The target is a phosphatase from Actinomycetes, possibly a single domain of the enzyme. Its binding site comprises a strand near the N-terminus and the helices and loops around it.

Target sequence: MPAPAETAVLFDVDGTLVDAVANQRGIWSTWAVRFGLDGDEAYSVALRTRPVETAAHFLPQADRADALEYFQRLEDDDVREGQYESFAGVDRLLHALEPGRWALVTANLRRRVEGRFRRLDLPVPLDLPVPQVIVDAEIPALSDAATDVLRFVG

Starting minibinder, 81 residues: MRLAIFLIIKRPPDGSNEVTVIIIFPDGSSRTRTVRLSGMTLEEFFEKVLKLVRKIKKSFKDDDGEGLFELSPEELEEEEE

The predicted pose of the binder on its target:
């Protein structure tokens, strides 16, 4: 007898499940001050780029590694101490879905997503048998994530 | 598992009132739909996602499954009971 069809829902995290816009704006403003940059300009670029690309946009090669490490530290601090919420309905949604039938697609580090979900009392799917996929927010990375998801299901 | 279907749900990072749903079928093909949340809260949209997931799960238990590959993001806007 063939196995039943499997359906899984993959959610983006930031902007879809977790409302952290003010947090991200604040992180980039703090980051910008450290490097003598304008906070509004830094955030505007960051909305359309990955942190590596954002640092490259504003800073010479020699400063990029340090700038990225500083951003990473600011984001880690925000996971522990920042002000963020899940969007309305997310708590009910994730608790109503069967474990193993949903997962996350994110370009962020597992430890950060896990930390935010624990603070928000959301189910943490990273320990479930459903594959986790790291996705850059740009179209090519999403296409790669879709391929990886099919590989994990099969 | 030749019948796995994945729904990827994401929103633009600027918080616009849109949700993108990407359906990935077992053959690796995909369909993308953008759903506008005009007059619908994100919470109401998530309730429609739950209904869709349950409907897909039920439909895929039938042996007559050829029509199931025609599921689309439009079914997220199905009329309510």
């Amino acid at each position: 007898m063939p196995a039943p069809a499997e359906t899984a829902v993959l959610f983006d995290v930031d902007g879809t499940l977790v409302d952290a816009v003010a947090n991200q704006r604040g992180i980039w403003s703090t980051w910008a001050v450290r490097f003598g940059l304008d906070g509004d300009e830094a955030y505007s670029v960051a909305l359309r780029t990955r942190p590596v690309e954002t640092a490259a946009h504003f800073l010479p090669q020699a400063d990029r590694a340090d700038a990225l490490e500083y951003f990473q530290r600011l984001e880690d601090d925000d996971v522990r101490e920042g002000q963020y919420e899940s969007f309305a309905g997310v708590d009910r949604l994730l608790h109503a879905l069967e474990p193993g039938r949903w997962a996350l697609v994110t370009a962020n580090l597992r430890r950060r997503v896990e930390g935010r979900f624990r603070r928000l009392d959301l189910p943490v799917p990273l320990d479930l048998p459903v594959p986790q996929v790291i996705v850059d927010a740009e179209i090519p990375a999403l296409s790669d994530a879709a391929t990886d998801v099919l590989r994990f299901v099969g | 598992m030749r019948l796995a279907i994945f729904l990827i749900i994401k929103r633009p990072p600027d918080g616009s009132n849109e949700v993108t749903v990407i359906i990935i079928f077992p053959d690796g093909s995909s369909r993308t739909r953008t759903v506008r949340l005009s007059g619908m809260t994100l919470e109401e949209f998530f309730e429609k996602v739950l209904k869709l997931v349950r409907k897909i799960k039920k439909s895929f238990k039938d042996d007559d499954g050829e029509g199931l590959f025609e599921l689309s993001p439009e079914e997220l806007e199905e009329e309510e009971e």

The binder's first strand pairs with the target strand running from E6 toward D12, while its first helix lies against target residues from F87 to E98. All structures and binding outcomes here are computed, and none has been measured.

## Trial 1: L7K and R54K

The modeled complex suggests that L7K with R54K greatly loosens binding. Binder L7 pairs through its backbone with target A8 and L10 and packs against V9, whereas binder R54 only grazes target A96. The variant cannot be placed reliably. Burying lysine's charge is a plausible cause, though neither substitution is tested alone.

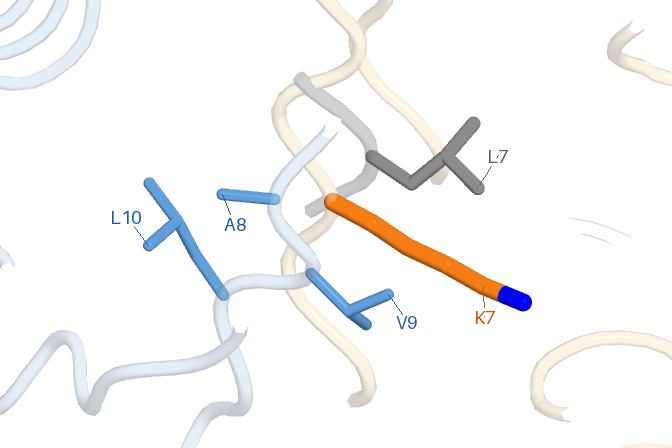
L7K, overlaid on the earlier pose near target A8, V9 and L10, with the old side chain gray, the new orange and target residues blue. Here and below, any dashes link polar atoms that lie close in one sampled model; some don't hold up in repeat predictions, and the text doesn't count them.

## Trial 2: R11D and E43L

R11D with E43L is predicted to be very unfavorable for binding. In the current lead, R11 hydrogen-bonds to target G15 and T16, and E43 rests on target A88 and G89. No dependable pose emerges, so either change could be responsible.

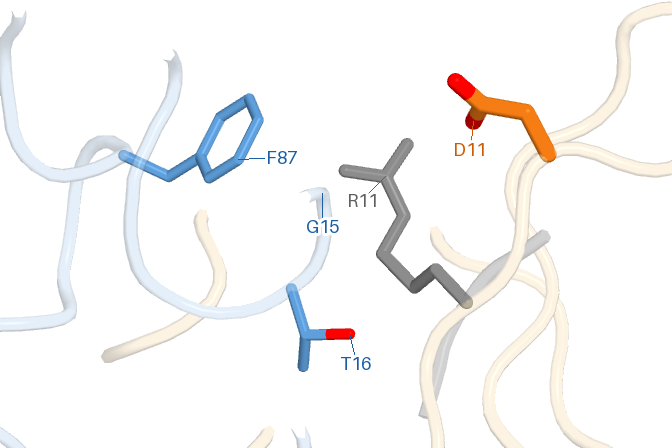
R11D, overlaid on the earlier pose near target G15, T16 and F87.

## Trial 3: K10E and R11Y

The K10E/R11Y variant is expected to lose much of its affinity. Binder K10 lies against target D12, which glutamate might repel, and tyrosine replaces the flexible R11 with a rigid ring. With the pose uncertain, both explanations remain guesses.

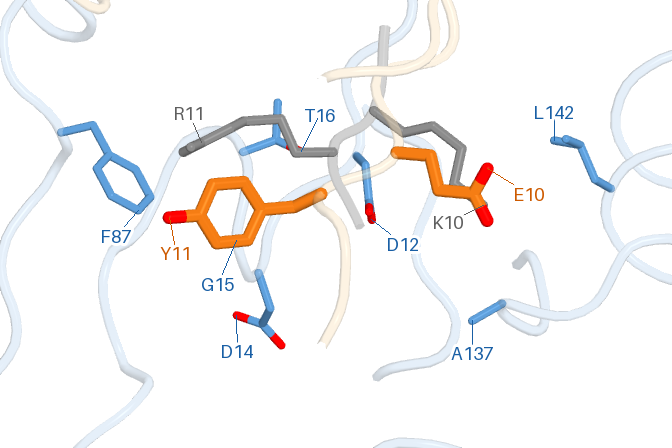
K10E and R11Y, overlaid on the earlier pose near target D12, G15 and T16.

## Trial 4: L50W

For L50W, the predicted call is worse. Binder L50 fits against target L93, A96 and L97, while tryptophan contacts target V9 instead. The binder shifts, and its I9 loses that same V9, suggesting the ring is too bulky for this hydrophobic patch.

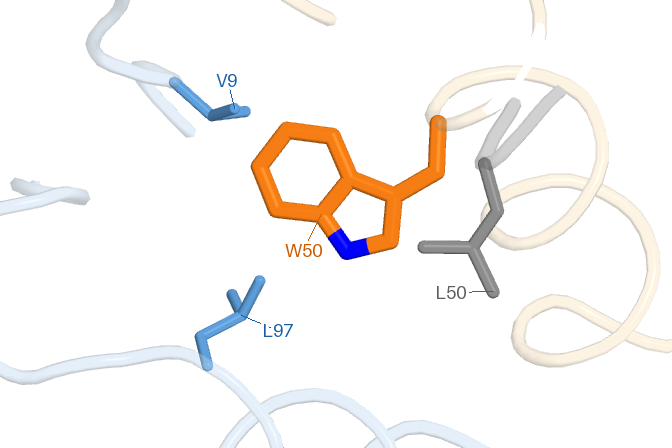
L50W near target V9 and L97, with the old binder overlaid on the new pose.

## Trial 5: R11E and G28D

If R11E and G28D are made, binding is likely to be far poorer. Binder G28 only skims target L150, and the variant has no trustworthy pose. Every variant replacing R11 so far has fared badly, which casts suspicion on that position, although each carries another change.

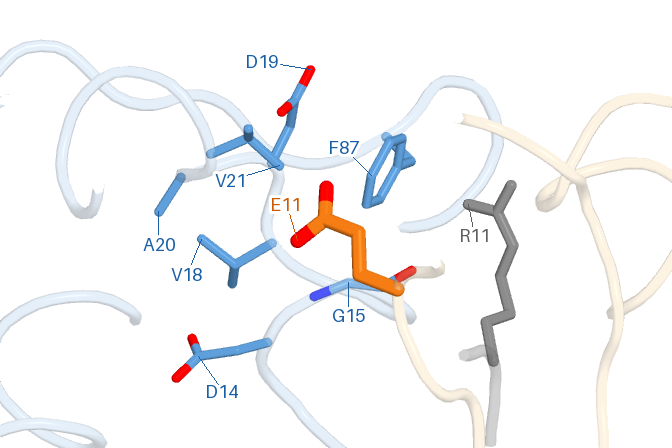
R11E, overlaid on the earlier pose near target D14, G15 and D19.

## Trial 6: L3M and F6Y

Modeling suggests that L3M with F6Y tightens binding. Binder residue 6 keeps target A8 and L10 but trades V149 and V153 for V130, P131 and I134, and the tyrosine hydrogen-bonds to the target's P129 backbone. Binder residue 3 gives up a glancing contact with target E6. The repacked ring may explain the gain, but is not isolated. This pair becomes the current lead.

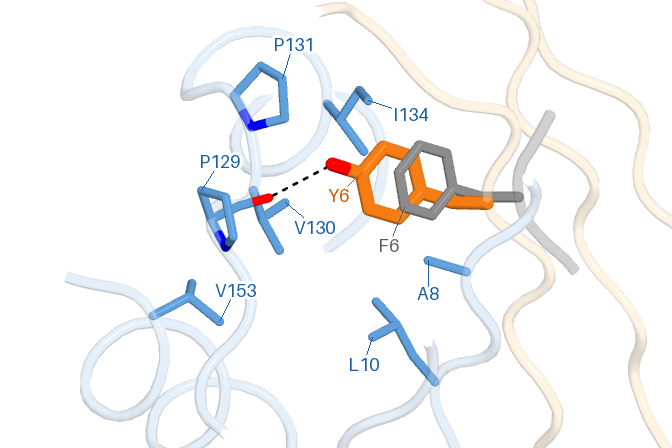
F6Y among target A8, L10, P129, P131 and I134.

## Trial 7: M1S and A4S

M1S with A4S is computed to be favorable. Binder residue 1 lets go of target P129, but the new S4 hydrogen-bonds to target R101, and binder M3 gains backbone pairing with target E6. Extending the strand pairing may be what helps. Both serines are carried forward.

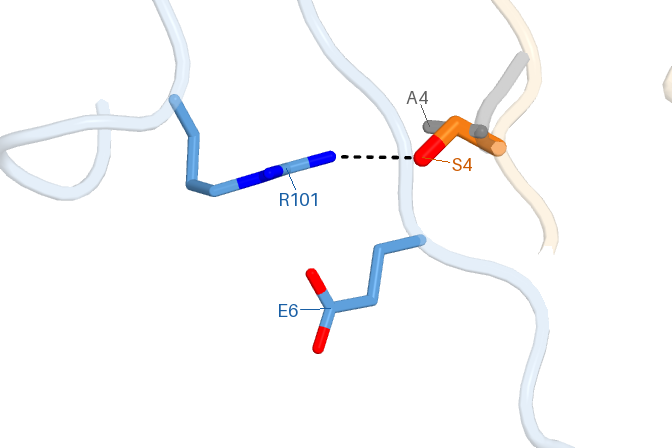
A4S beside target E6 and R101.

## Trial 8: K10V and I56K

The K10V/I56K variant is predicted to keep roughly the current lead's affinity. Although the pose moves, valine touches target D12 and L142 as lysine does, so binder position 10 apparently needs no positive charge. Binder residue 56 loses only a marginal contact with target T7. The current lead stands.

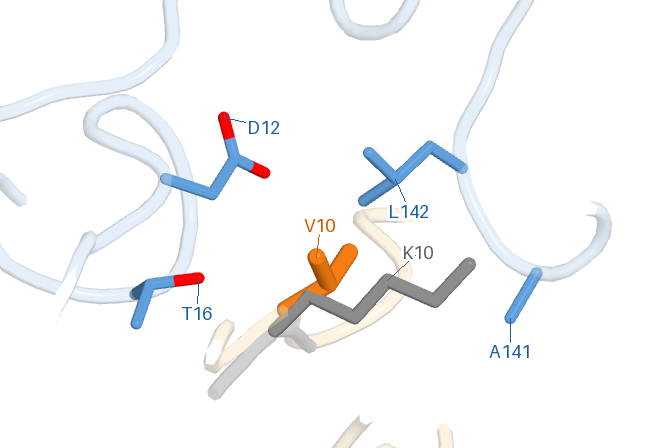
K10V near target D12 and L142.

## Trial 9: E43Y

For E43Y, the computed call is worse. Binder E43 sits on target A88 and G89, whereas tyrosine reaches G89, R92 and L93. The pose shifts, breaking hydrogen bonds from binder M3 to target E6 and from binder R11 to target G15. The ring's new packing seems not to repay that disturbance.

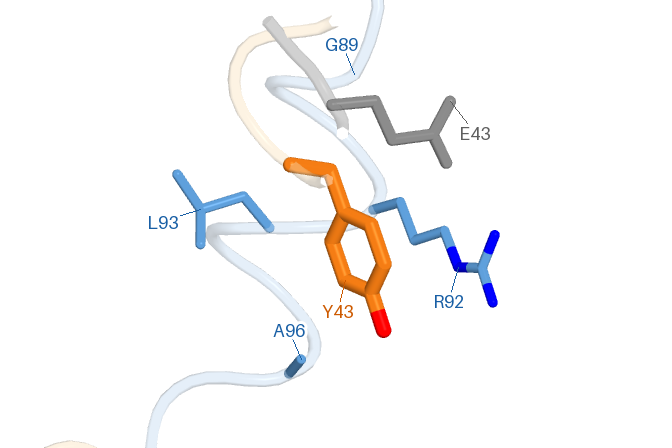
E43Y near target G89, R92 and L93, with the old binder overlaid on the new pose.

## Trial 10: P12L

If P12L is made, binding is likely to be better. Neither residue has a lasting contact with the target. The binder resettles, bringing its I8, I22 and I24 against target E138, I134 and P131 respectively, while its R11 loses the hydrogen bond to target G15. Removing proline's backbone constraint may permit this fit. P12L joins the current lead.

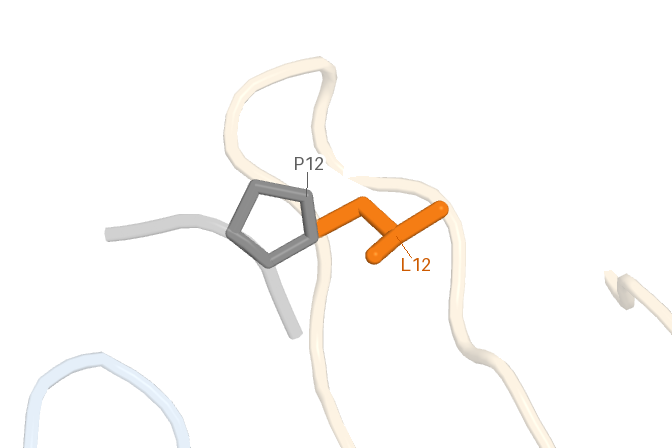
P12L, with no target residue close enough to draw.

## Trial 11: P13E

The model suggests that P13E leaves binding essentially unchanged. This binder loop position makes no persistent target contact as proline or glutamate, which probably explains its tolerance. The substitution is not kept.

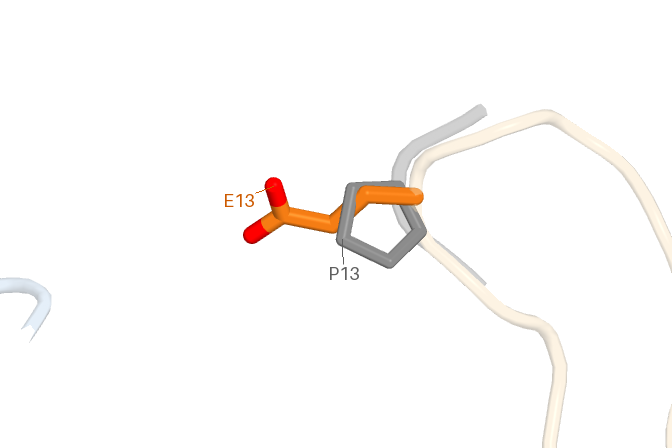
P13E, with no target residue near enough to show.

## Trial 12: I9V and P13E

I9V with P13E is predicted to be neutral. Like isoleucine, the binder's valine packs on target V9 and F11 and pairs with the backbone of L10 and D12. Both side chains are β-branched and suit a strand, so the shorter one appears sufficient. The current lead stays.

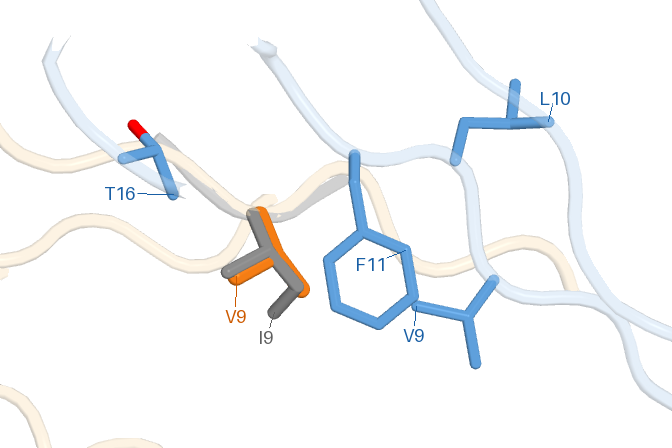
I9V against target V9, L10 and F11.

## Trial 13: R2H and F46N

The R2H/F46N variant is expected to lose affinity sharply. Binder F46 covers target T16, G89, V90 and L93, but the small, polar asparagine retains only L93. Histidine gives up binder R2's salt bridge to target E6, and the bridge from binder E47 to target R92 also disappears. Lost hydrophobic packing is a likely contributor, though the substitutions are not separated.

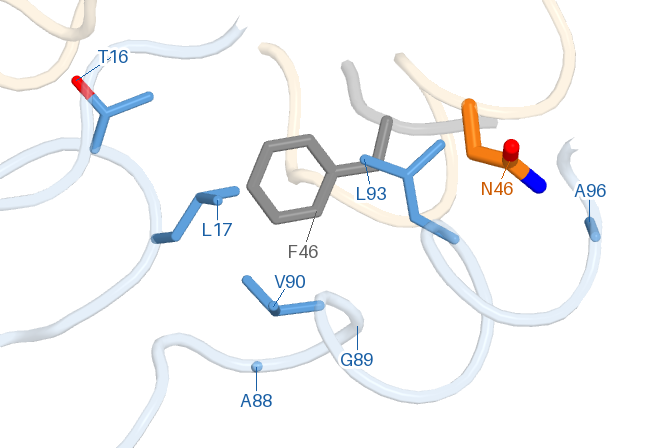
F46N near target T16, G89, V90 and L93.

## Trial 14: I5V and Y6F

For I5V with Y6F, the predicted call is no real difference. Binder residue 5 keeps its backbone pairing with target E6 and A8, and phenylalanine still packs on target A8, P131 and I134. The ring at binder position 6 therefore seems to matter more than the hydroxyl. Neither substitution is adopted.

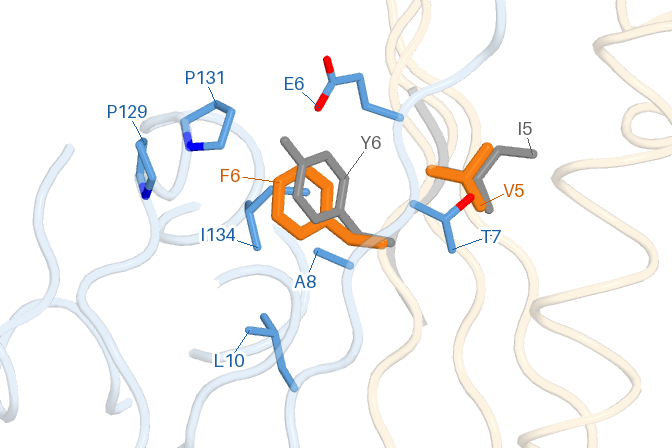
I5V and Y6F near target E6, A8, P131 and I134.

## Trial 15: R11A and F46I

If R11A and F46I are made, binding is likely to be poorer. Alanine preserves the binder's backbone hydrogen bond to target T16. Isoleucine keeps target L93 and gains F11 but loses T16, G89 and V90, and the pose shifts. Binder position 46 may need an aromatic ring's breadth, although R11A could share the cost.

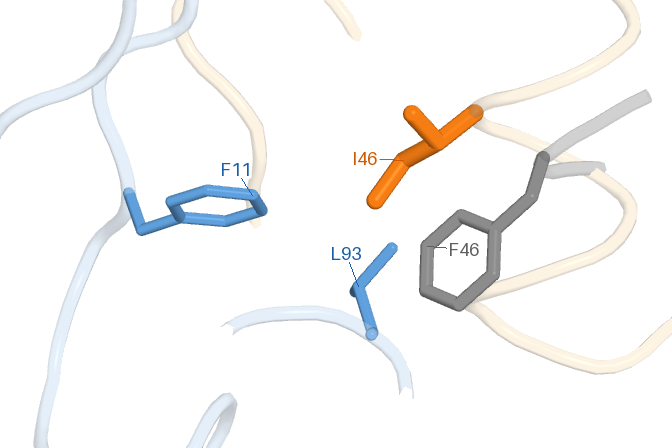
F46I near target F11 and L93, with the old binder overlaid on the new pose.

## Trial 16: R2D and M3E

The modeled complex suggests that R2D with M3E makes little difference to binding. Binder residue 2 loses its target contacts, including the salt bridge to E6, and residue 3 now only brushes target E6. As the pose shifts, binder I5 and L7 meet target T7, perhaps compensating. This tolerance points toward F46N as the main liability in trial 13. The current lead is retained.

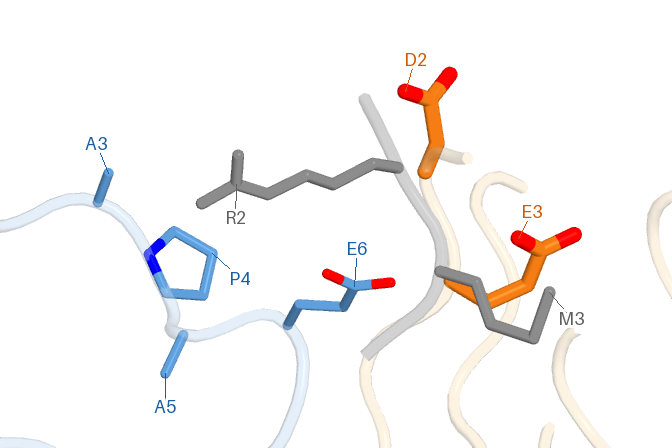
R2D and M3E near target A3, P4, A5 and E6.

## What the target wants

The best design comes from trial 10, carries M1S, L3M, A4S, F6Y and P12L, and is predicted to bind far better than the start.

Final sequence: SRMSIYLIIKRLPDGSNEVTVIIIFPDGSSRTRTVRLSGMTLEEFFEKVLKLVRKIKKSFKDDDGEGLFELSPEELEEEEE

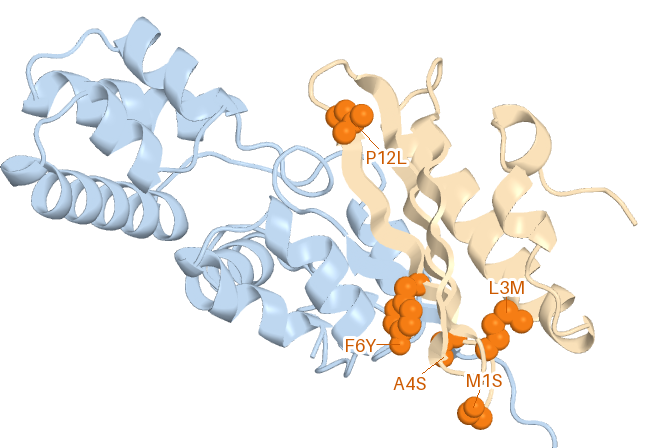
The final complex, with the target pale blue, the binder pale orange and substituted side chains as orange spheres.

The predictions favor a binder strand whose positions 5, 7 and 9 pair through the backbone with target E6, A8, L10 and D12. Its packing side chains are hydrophobic: tyrosine or phenylalanine at 6, leucine at 7, and isoleucine or valine at 9. Binder I22 and I24 extend that surface over target P131, V133 and I134.

On the binder helix, they favor phenylalanine at 46 and leucine at 50 against the patch around target L93, with E47 bridging to target R92. Leucine is preferred to proline at binder position 12, while positions 2, 3, 10 and 13 appear more forgiving.

The predictions argue against tyrosine at binder position 43 and tryptophan at 50. On the weaker evidence of paired substitutions, they also discourage lysine at 7, smaller side chains at 46, and replacing R11, especially with an acidic or aromatic residue.